The target was a VapB-type antitoxin from Moraxellaceae, possibly a single domain of it, and the binder was a 123-residue nanobody, numbered sequentially along its chain. All structures and binding outcomes described here are computational predictions, not experimental measurements.

Target sequence: MAKVYKIRDDEVDSIKEALMKFVIEKKVLMKESDVIHALIKYHLKNLKAEEVIKYREEVLDKID

Starting nanobody: QVQLQESGGGLVQAGGSLRLSCTTSGLTVRPLGMSWFRQAPGEEREFVGAIFFALRETDYADSVKGRFTISRDNAKNTFYLQMNSLKTEDTAVYYCAANLWDYSTRRPYIGYWGQGTQVTVSS

This is the structural model for those sequences.
Amino acid sequence: MAKVYKIRDDEVDSIKEALMKFVIEKKVLMKESDVIHALIKYHLKNLKAEEVIKYREEVLDKID
Amino acid sequence: QVQLQESGGGLVQAGGSLRLSCTTSGLTVRPLGMSWFRQAPGEEREFVGAIFFALRETDYADSVKGRFTISRDNAKNTFYLQMNSLKTEDTAVYYCAANLWDYSTRRPYIGYWGQGTQVTVSS
């Protein structure tokens, strides 16, 4: 069963731009969701808690 | 009614510099970015570089990295290709185009190609 998460508009724009880069580089048809899935599969293991805290502070304007 | 217009091409000696401009008009949808391509006689159109607005990055073909720089003037709907250390192999017609999103197919595409500006690099 799939879960739905909201992605910020500016983050969606970044995903669309990444798709453009990949089409220029490889001429491969792919979806916005493919980028998200690939990030989770290949890069989530390298994400550090301090980076998530930094995102919360800098982008979401949260303290703690 | 969307128009992209290149300018700034011309004849320059190898080792010289040129700055190309691309002006946009009639564009009602905000593009993902803007690209430069070039085409030499008898060759296919080749990617030169692009600017991506949300990612805030530029990307370049290996053949021009370190020599070419893309920049943008948002106030005038203009973007630039600064070409330094020009080589004879840079001789081509240079095109600008918009990086766009097709909502019906959920795909990026490149469109609204300009008519091109000739750059000729002599030895």

The starting design sat against a largely helical surface of the target. Binder Phe52 lay across target Glu17, Met20 and Lys21, while the CDR2 backbone from Phe53 to Leu55 hydrogen-bonded to Glu17. In CDR3, Asn99, Trp101, Pro108 and Ile110 covered a hydrophobic patch formed by target Leu19, Met20 and Ile24, the last also touched by framework Phe47. Salt bridges joined binder Glu57 to target Lys21 and binder Arg106 to target Glu32.

Each variant was made from, and compared with, the best design so far, called the parent sequence.

## Variant 1: S35D/L55D

Binder Ser35 had only grazed target Ile24, while Leu55 had packed against Ser14 and Glu17. The modelled complex suggested that S35D/L55D greatly loosened binding, and the parent sequence was kept. No reliable pose emerged. Carboxylates beside hydrophobic Ile24 and acidic Glu17 were both plausibly unfavorable, but their effects could not be separated.

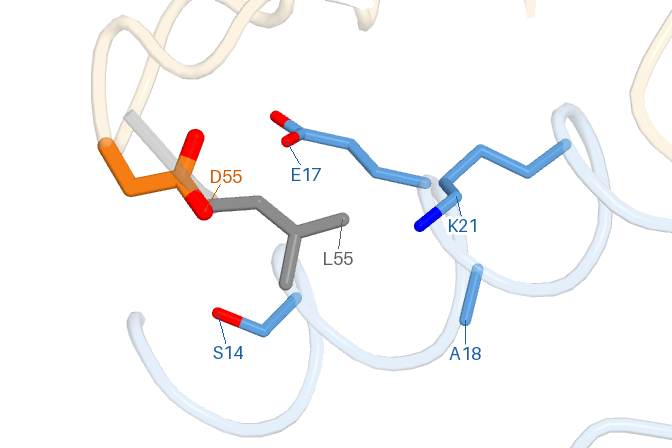
L55D, laid onto the earlier design's pose near target Ser14, Glu17, Ala18 and Lys21, with the old side chain gray, the new one orange and target residues blue. Throughout, dashed lines are the polar contacts of just the one model drawn; the text goes by what most predictions agree on, which may be fewer bonds.

## Variant 2: W101L/P108M

Binder Trp101 had contacted target Lys16, Leu19 and Glu32, and Pro108 had rested on Leu19 and Met20. Predicted binding of W101L/P108M was judged far worse than that of the parent sequence. The variant could not be placed with confidence. Both replacements were hydrophobic, so the broad indole, the loop rigidity given by proline, or both may have mattered.

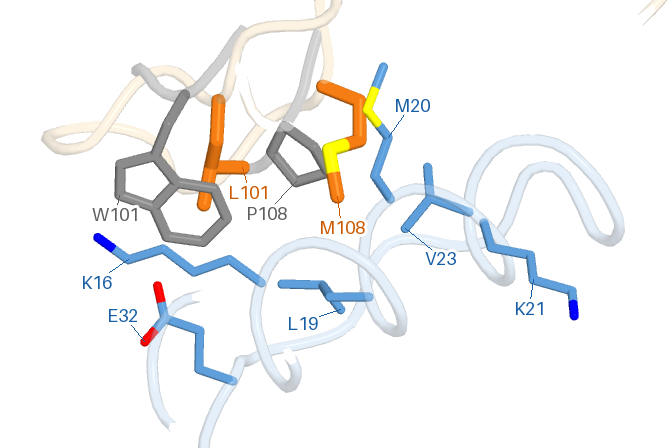
W101L/P108M near target Lys16, Leu19, Met20 and Glu32.

## Variant 3: D59E/R107Y

Binder Asp59 had sat near the like-charged target Glu25, and Arg107 had packed on Leu29. Modelled in complex, D59E/R107Y was seemingly a stronger binder, and it became the parent sequence.

Glu59 packed against target Lys21 and Glu25, although the charge conflict remained. Tyr107 covered Leu29 and Lys31. Elsewhere, binder Thr105 gained a backbone hydrogen bond to Lys31, and Arg106 came near the like-charged Lys16. The added packing probably helped, but neither replacement could be credited alone.

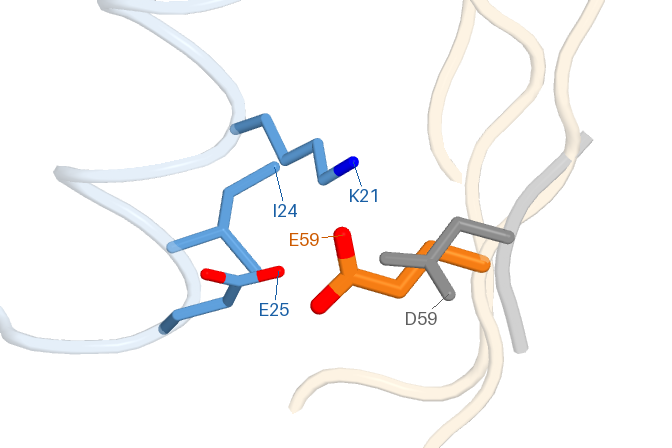
D59E near target Lys21, Ile24 and Glu25.

## Variant 4: F52L/Y109N

Binder Phe52 had spanned target Glu17, Met20 and Lys21, whereas Tyr109 had only brushed Met20. The predicted affinity of F52L/Y109N sank far below that of the parent sequence. Leu52 retained the same partners, Asn109 had no stable contact, and the Thr105 hydrogen bond disappeared. These shifts hardly explained so large a drop; leucine may have covered the helix less well, or Tyr109 may have supported CDR3.

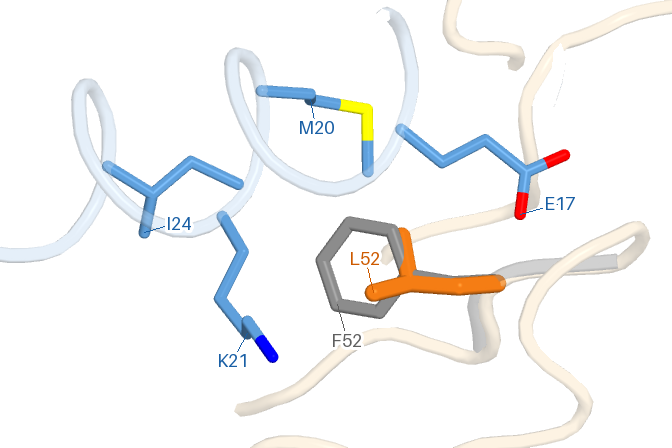
F52L near target Glu17, Met20, Lys21 and Ile24.

## Variant 5: R30K/N99T

Binder Arg30 had formed a salt bridge with target Asp13 in the parent sequence, and Asn99 had touched Met20. The model suggested that R30K/N99T weakened binding. Lys30 kept the charge but not the bridge. Thr99 still touched Met20, but binder Ile110 lost that residue, and Thr105 and Tyr107 lost Lys31. Either the missing bridge or a shift in CDR3 could have been responsible.

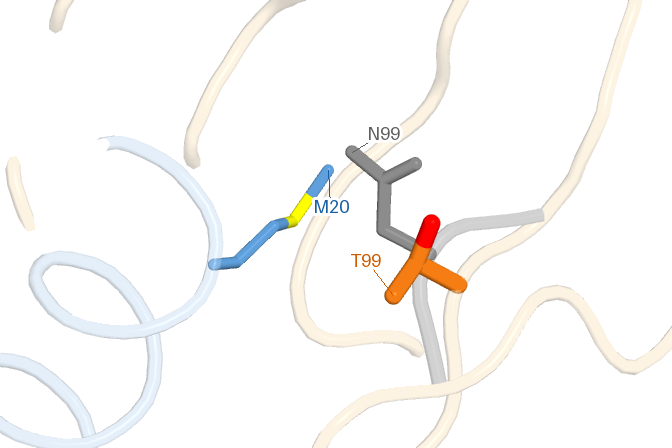
N99T beside target Met20.

## Variant 6: F52Y

F52Y added a hydroxyl to the binder ring lying over target Glu17, Met20 and Lys21. Its computed binding was judged about equivalent, and the parent sequence was retained. Tyr52 made the same contacts, suggesting that the aromatic ring did the work and the hydroxyl was merely tolerated.

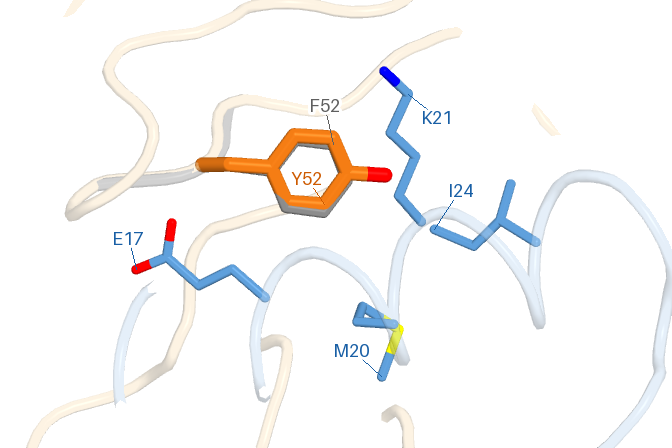
F52Y near target Glu17, Met20, Lys21 and Ile24.

## Variant 7: I110T

Binder Ile110 had packed against target Met20. In the model, I110T appeared to be a weaker binder than the parent sequence. Thr110 scarcely reached Met20, and the hydrogen bond from Thr105 to target Lys31 was lost. A smaller, more polar side chain probably left the methionine less well covered.

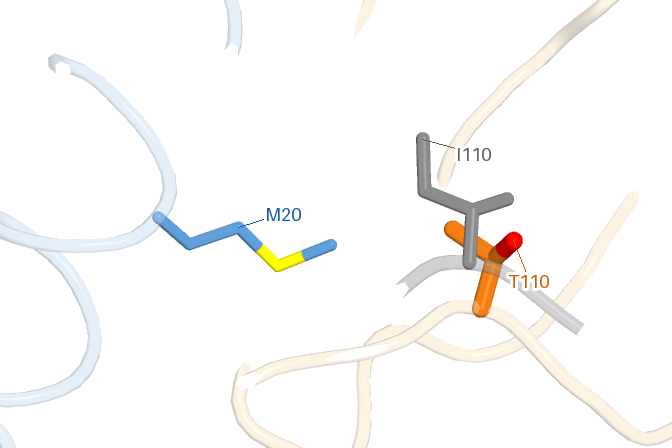
I110T beside target Met20.

## Variant 8: T105R

Binder Thr105 had hydrogen-bonded to target Lys31 through its backbone. The modelled affinity of T105R probably fell below that of the parent sequence. Arg105 found no lasting partner, and binder Tyr107 also lost Lys31. A long cationic side chain may have suited the lysine's surroundings poorly, or changed the shape of the loop.

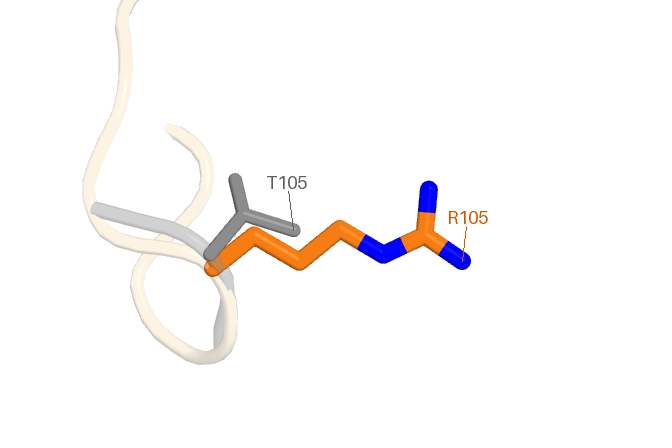
T105R, with no target residue close enough to be drawn.

## Variant 9: F52S/L55I

Binder Phe52 had covered target Glu17, Met20 and Lys21, and Leu55 had packed on Ser14 and Glu17. The modelled complex indicated that F52S/L55I loosened binding relative to the parent sequence. Ser52 reached only Glu17. Ile55 kept Ser14 and its backbone hydrogen bond but no longer packed on Glu17, and the salt bridge from binder Glu57 to Lys21 broke. Thinner CDR2 packing, from either replacement or both, was the likely cause.

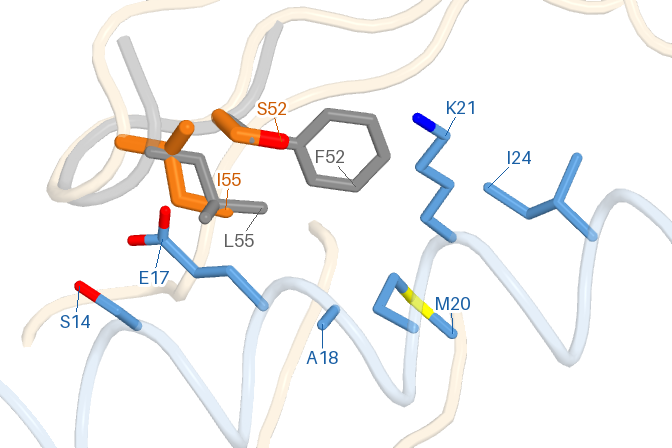
F52S/L55I near target Ser14, Glu17, Met20 and Lys21.

## Variant 10: N99Y

Binder Asn99 had rested against target Met20. Compared with the parent sequence, N99Y was predicted to bind far worse. Tyr99 reached Ile24 as well as Met20, but binder Ile110 lost Met20, and Thr105 and Tyr107 lost Lys31. The ring was probably too bulky for this position and displaced the surrounding loop.

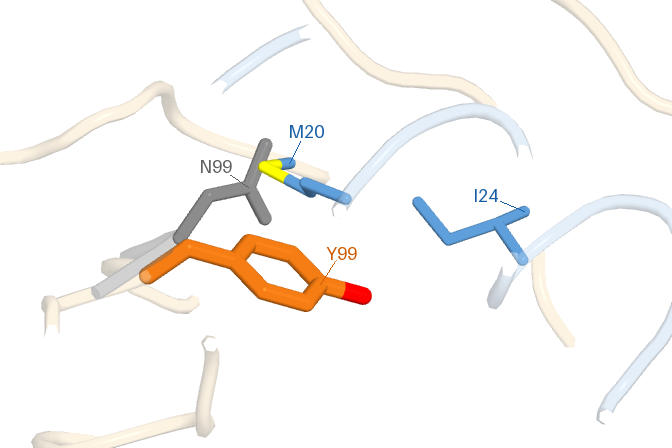
N99Y near target Met20 and Ile24.

## Variant 11: L32M/F53Q

Binder Leu32 had packed on target Lys16 and Glu17, and the Phe53 backbone had hydrogen-bonded to Glu17. Modelled with the target, L32M/F53Q was seemingly no different as a binder, so the parent sequence stood. Met32 kept leucine's partners and added Met20. Gln53 preserved the hydrogen bond, as expected for an interaction made by the main chain.

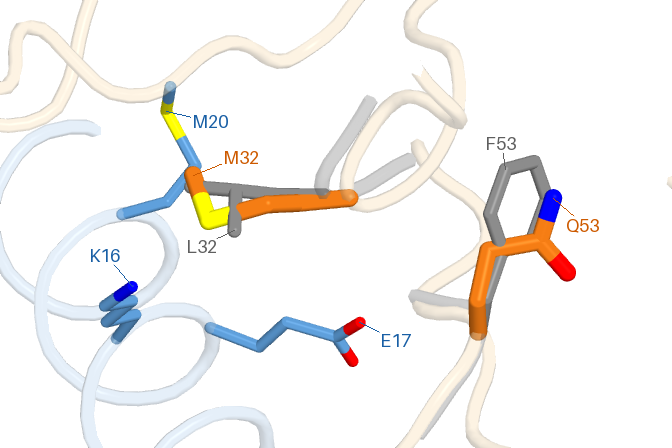
L32M/F53Q near target Lys16, Glu17 and Met20.

## Variant 12: L32F

L32F put an aromatic ring where the binder's leucine had met target Lys16 and Glu17. Its predicted affinity dropped below that of the parent sequence. Phe32 touched Glu17 and Met20 but gave up Lys16. Since methionine had reached Met20 while keeping Lys16, the rigid ring may have been unable to lie along the lysine's aliphatic stem.

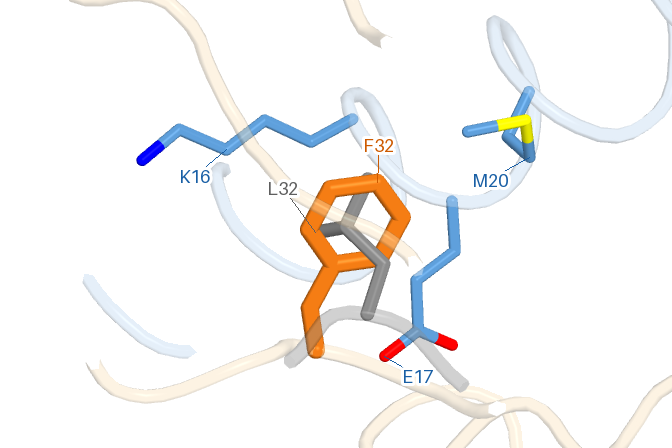
L32F near target Lys16, Glu17 and Met20.

## Variant 13: Y107D

Binder Tyr107 had lain against Leu29 and Lys31 in the target's loop. The calculation suggested that Y107D weakened binding relative to the parent sequence. Asp107 formed a salt bridge with Lys31 but lost the packing on Leu29. An ion pair that was probably exposed to water seemed a poor exchange for the ring's nonpolar surface.

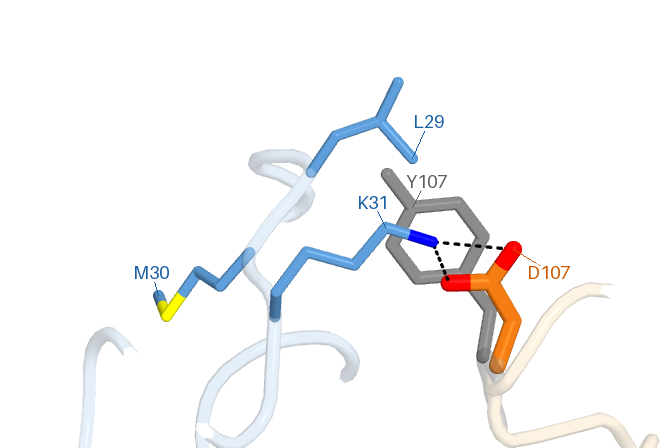
Y107D near target Leu29, Met30 and Lys31.

## Variant 14: R30H/Y107L

Binder Arg30 had paired with target Asp13, and Tyr107 had covered Leu29 and Lys31. The computed binding of R30H/Y107L was judged worse than that of the parent sequence. His30 made no persistent contact, Leu107 only skimmed target Met30, and the Thr105 hydrogen bond vanished. Leucine apparently lacked the ring's reach, although the lost salt bridge could also have explained the result.

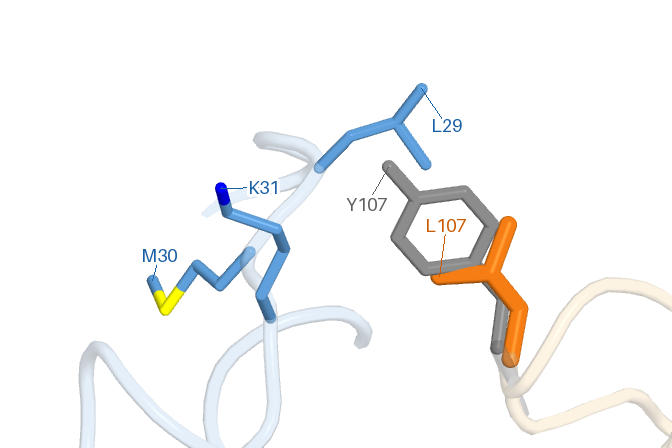
Y107L near target Leu29, Met30 and Lys31.

## Variant 15: N99L

Binder Asn99 had presented a polar amide to target Met20. In the modelled complex, N99L was seemingly a stronger binder, and it became the parent sequence, with D59E/R107Y retained.

Leu99 still packed on Met20. Binder Glu59 gave up its packing on target Glu25 and formed a salt bridge with Lys21, while Tyr103 gained a hydrogen bond to Lys16. Leucine resembles asparagine in size and branching, so it probably offered Met20 a nonpolar partner without the loop disturbance seen in the threonine and tyrosine variants.

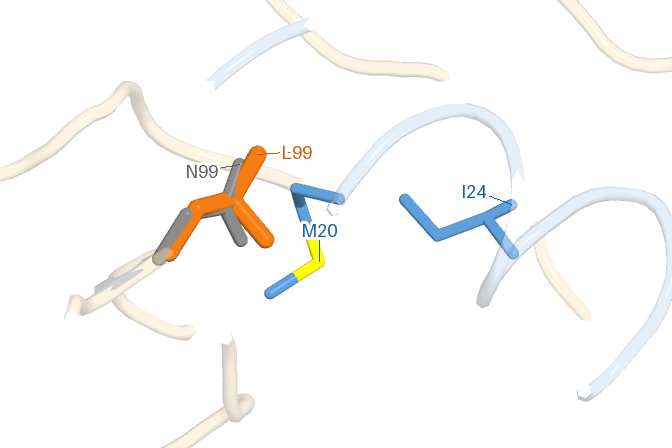
N99L near target Met20 and Ile24.

## Variant 16: Y107R/I110V

Binder Tyr107 had packed on target Leu29 and Lys31, and Ile110 on Met20. The predicted affinity of Y107R/I110V probably slipped below that of the new parent sequence. The restored Arg107 touched Leu29 but not the like-charged Lys31, while Val110 still reached Met20. This fitted a preference for tyrosine at position 107, though the shorter valine may have contributed.

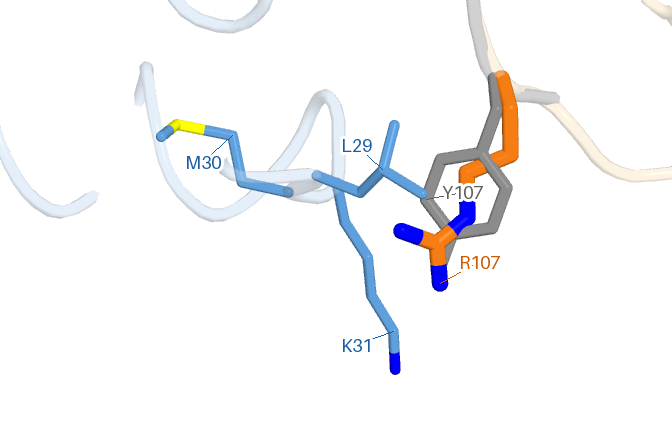
Y107R near target Leu29, Met30 and Lys31.

## Variant 17: E59S/Y109W

Binder Glu59 had formed a salt bridge with target Lys21 while lying near Glu25, and Tyr109 had grazed Met20. The model indicated that E59S/Y109W loosened binding compared with the parent sequence. Ser59 hardly reached Lys21, Trp109 added no appreciable contact, and binder Tyr107 lost Lys31. Losing the bridge may have outweighed relief of the Glu25 repulsion, but an effect of the larger ring could not be excluded.

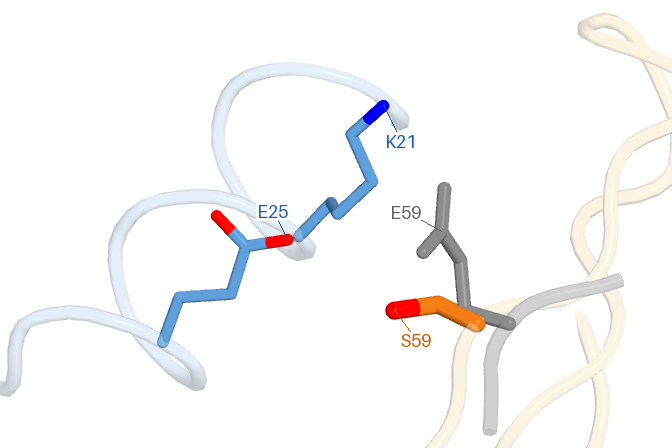
E59S near target Lys21 and Glu25.

## Variant 18: L32T

Binder Leu32 had lain against target Lys16 and Glu17. Set against the parent sequence, L32T was predicted to bind worse. Thr32 kept only Glu17 and was probably too short to reach Lys16, a contact also missing with phenylalanine but preserved with methionine.

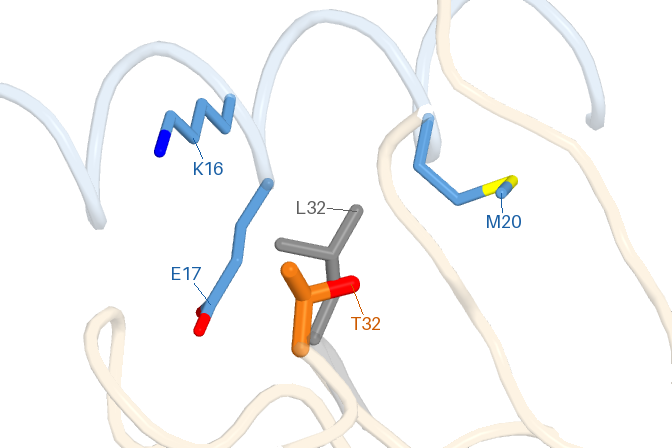
L32T near target Lys16, Glu17 and Met20.

## The best design and the target's preferences

Variant 15, carrying D59E/N99L/R107Y, was the best design overall. It was predicted to bind far better than the starting nanobody, with a confidently modelled interface.

Final sequence: QVQLQESGGGLVQAGGSLRLSCTTSGLTVRPLGMSWFRQAPGEEREFVGAIFFALRETEYADSVKGRFTISRDNAKNTFYLQMNSLKTEDTAVYYCAALLWDYSTRYPYIGYWGQGTQVTVSS

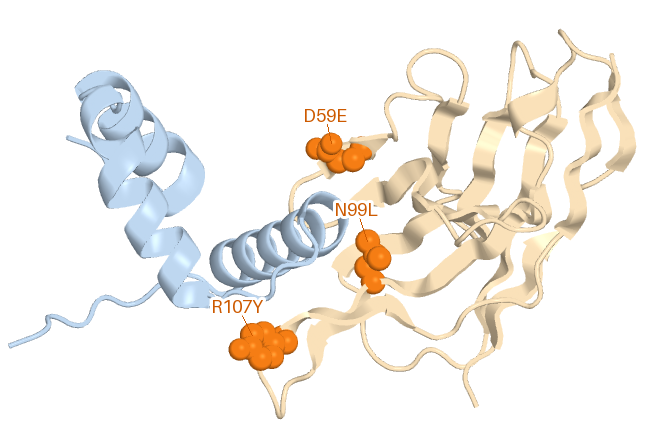
The whole final complex, with the target pale blue, the binder pale orange and the side chains that differ from the start as orange spheres.

The predictions favored close, nonpolar coverage of target Met20, with leucine at binder position 99, isoleucine at 110 and an aromatic ring, phenylalanine or tyrosine, at 52. Binder Trp101 and Pro108 over target Leu19 were best left in place, although they were only tested together. Position 32 suited a flexible hydrophobic side chain that reached target Lys16, such as leucine or methionine.

Around this core, the models favored tyrosine at 107 against target Leu29 and Lys31, with threonine kept at 105. They also retained the CDR2 backbone hydrogen bonds to target Glu17, with leucine at 55. Glu59 facing target Lys21 and Arg30 near target Asp13 appeared useful, but neither was tested alone.

The predictions argued against bulky aromatics at 32 and 99, threonine at 32 and 110, arginine at 105, and paired aspartates at 35 and 55. They also disfavored trading the ring at 107 for a salt bridge, since a new contact did not pay when established packing was lost.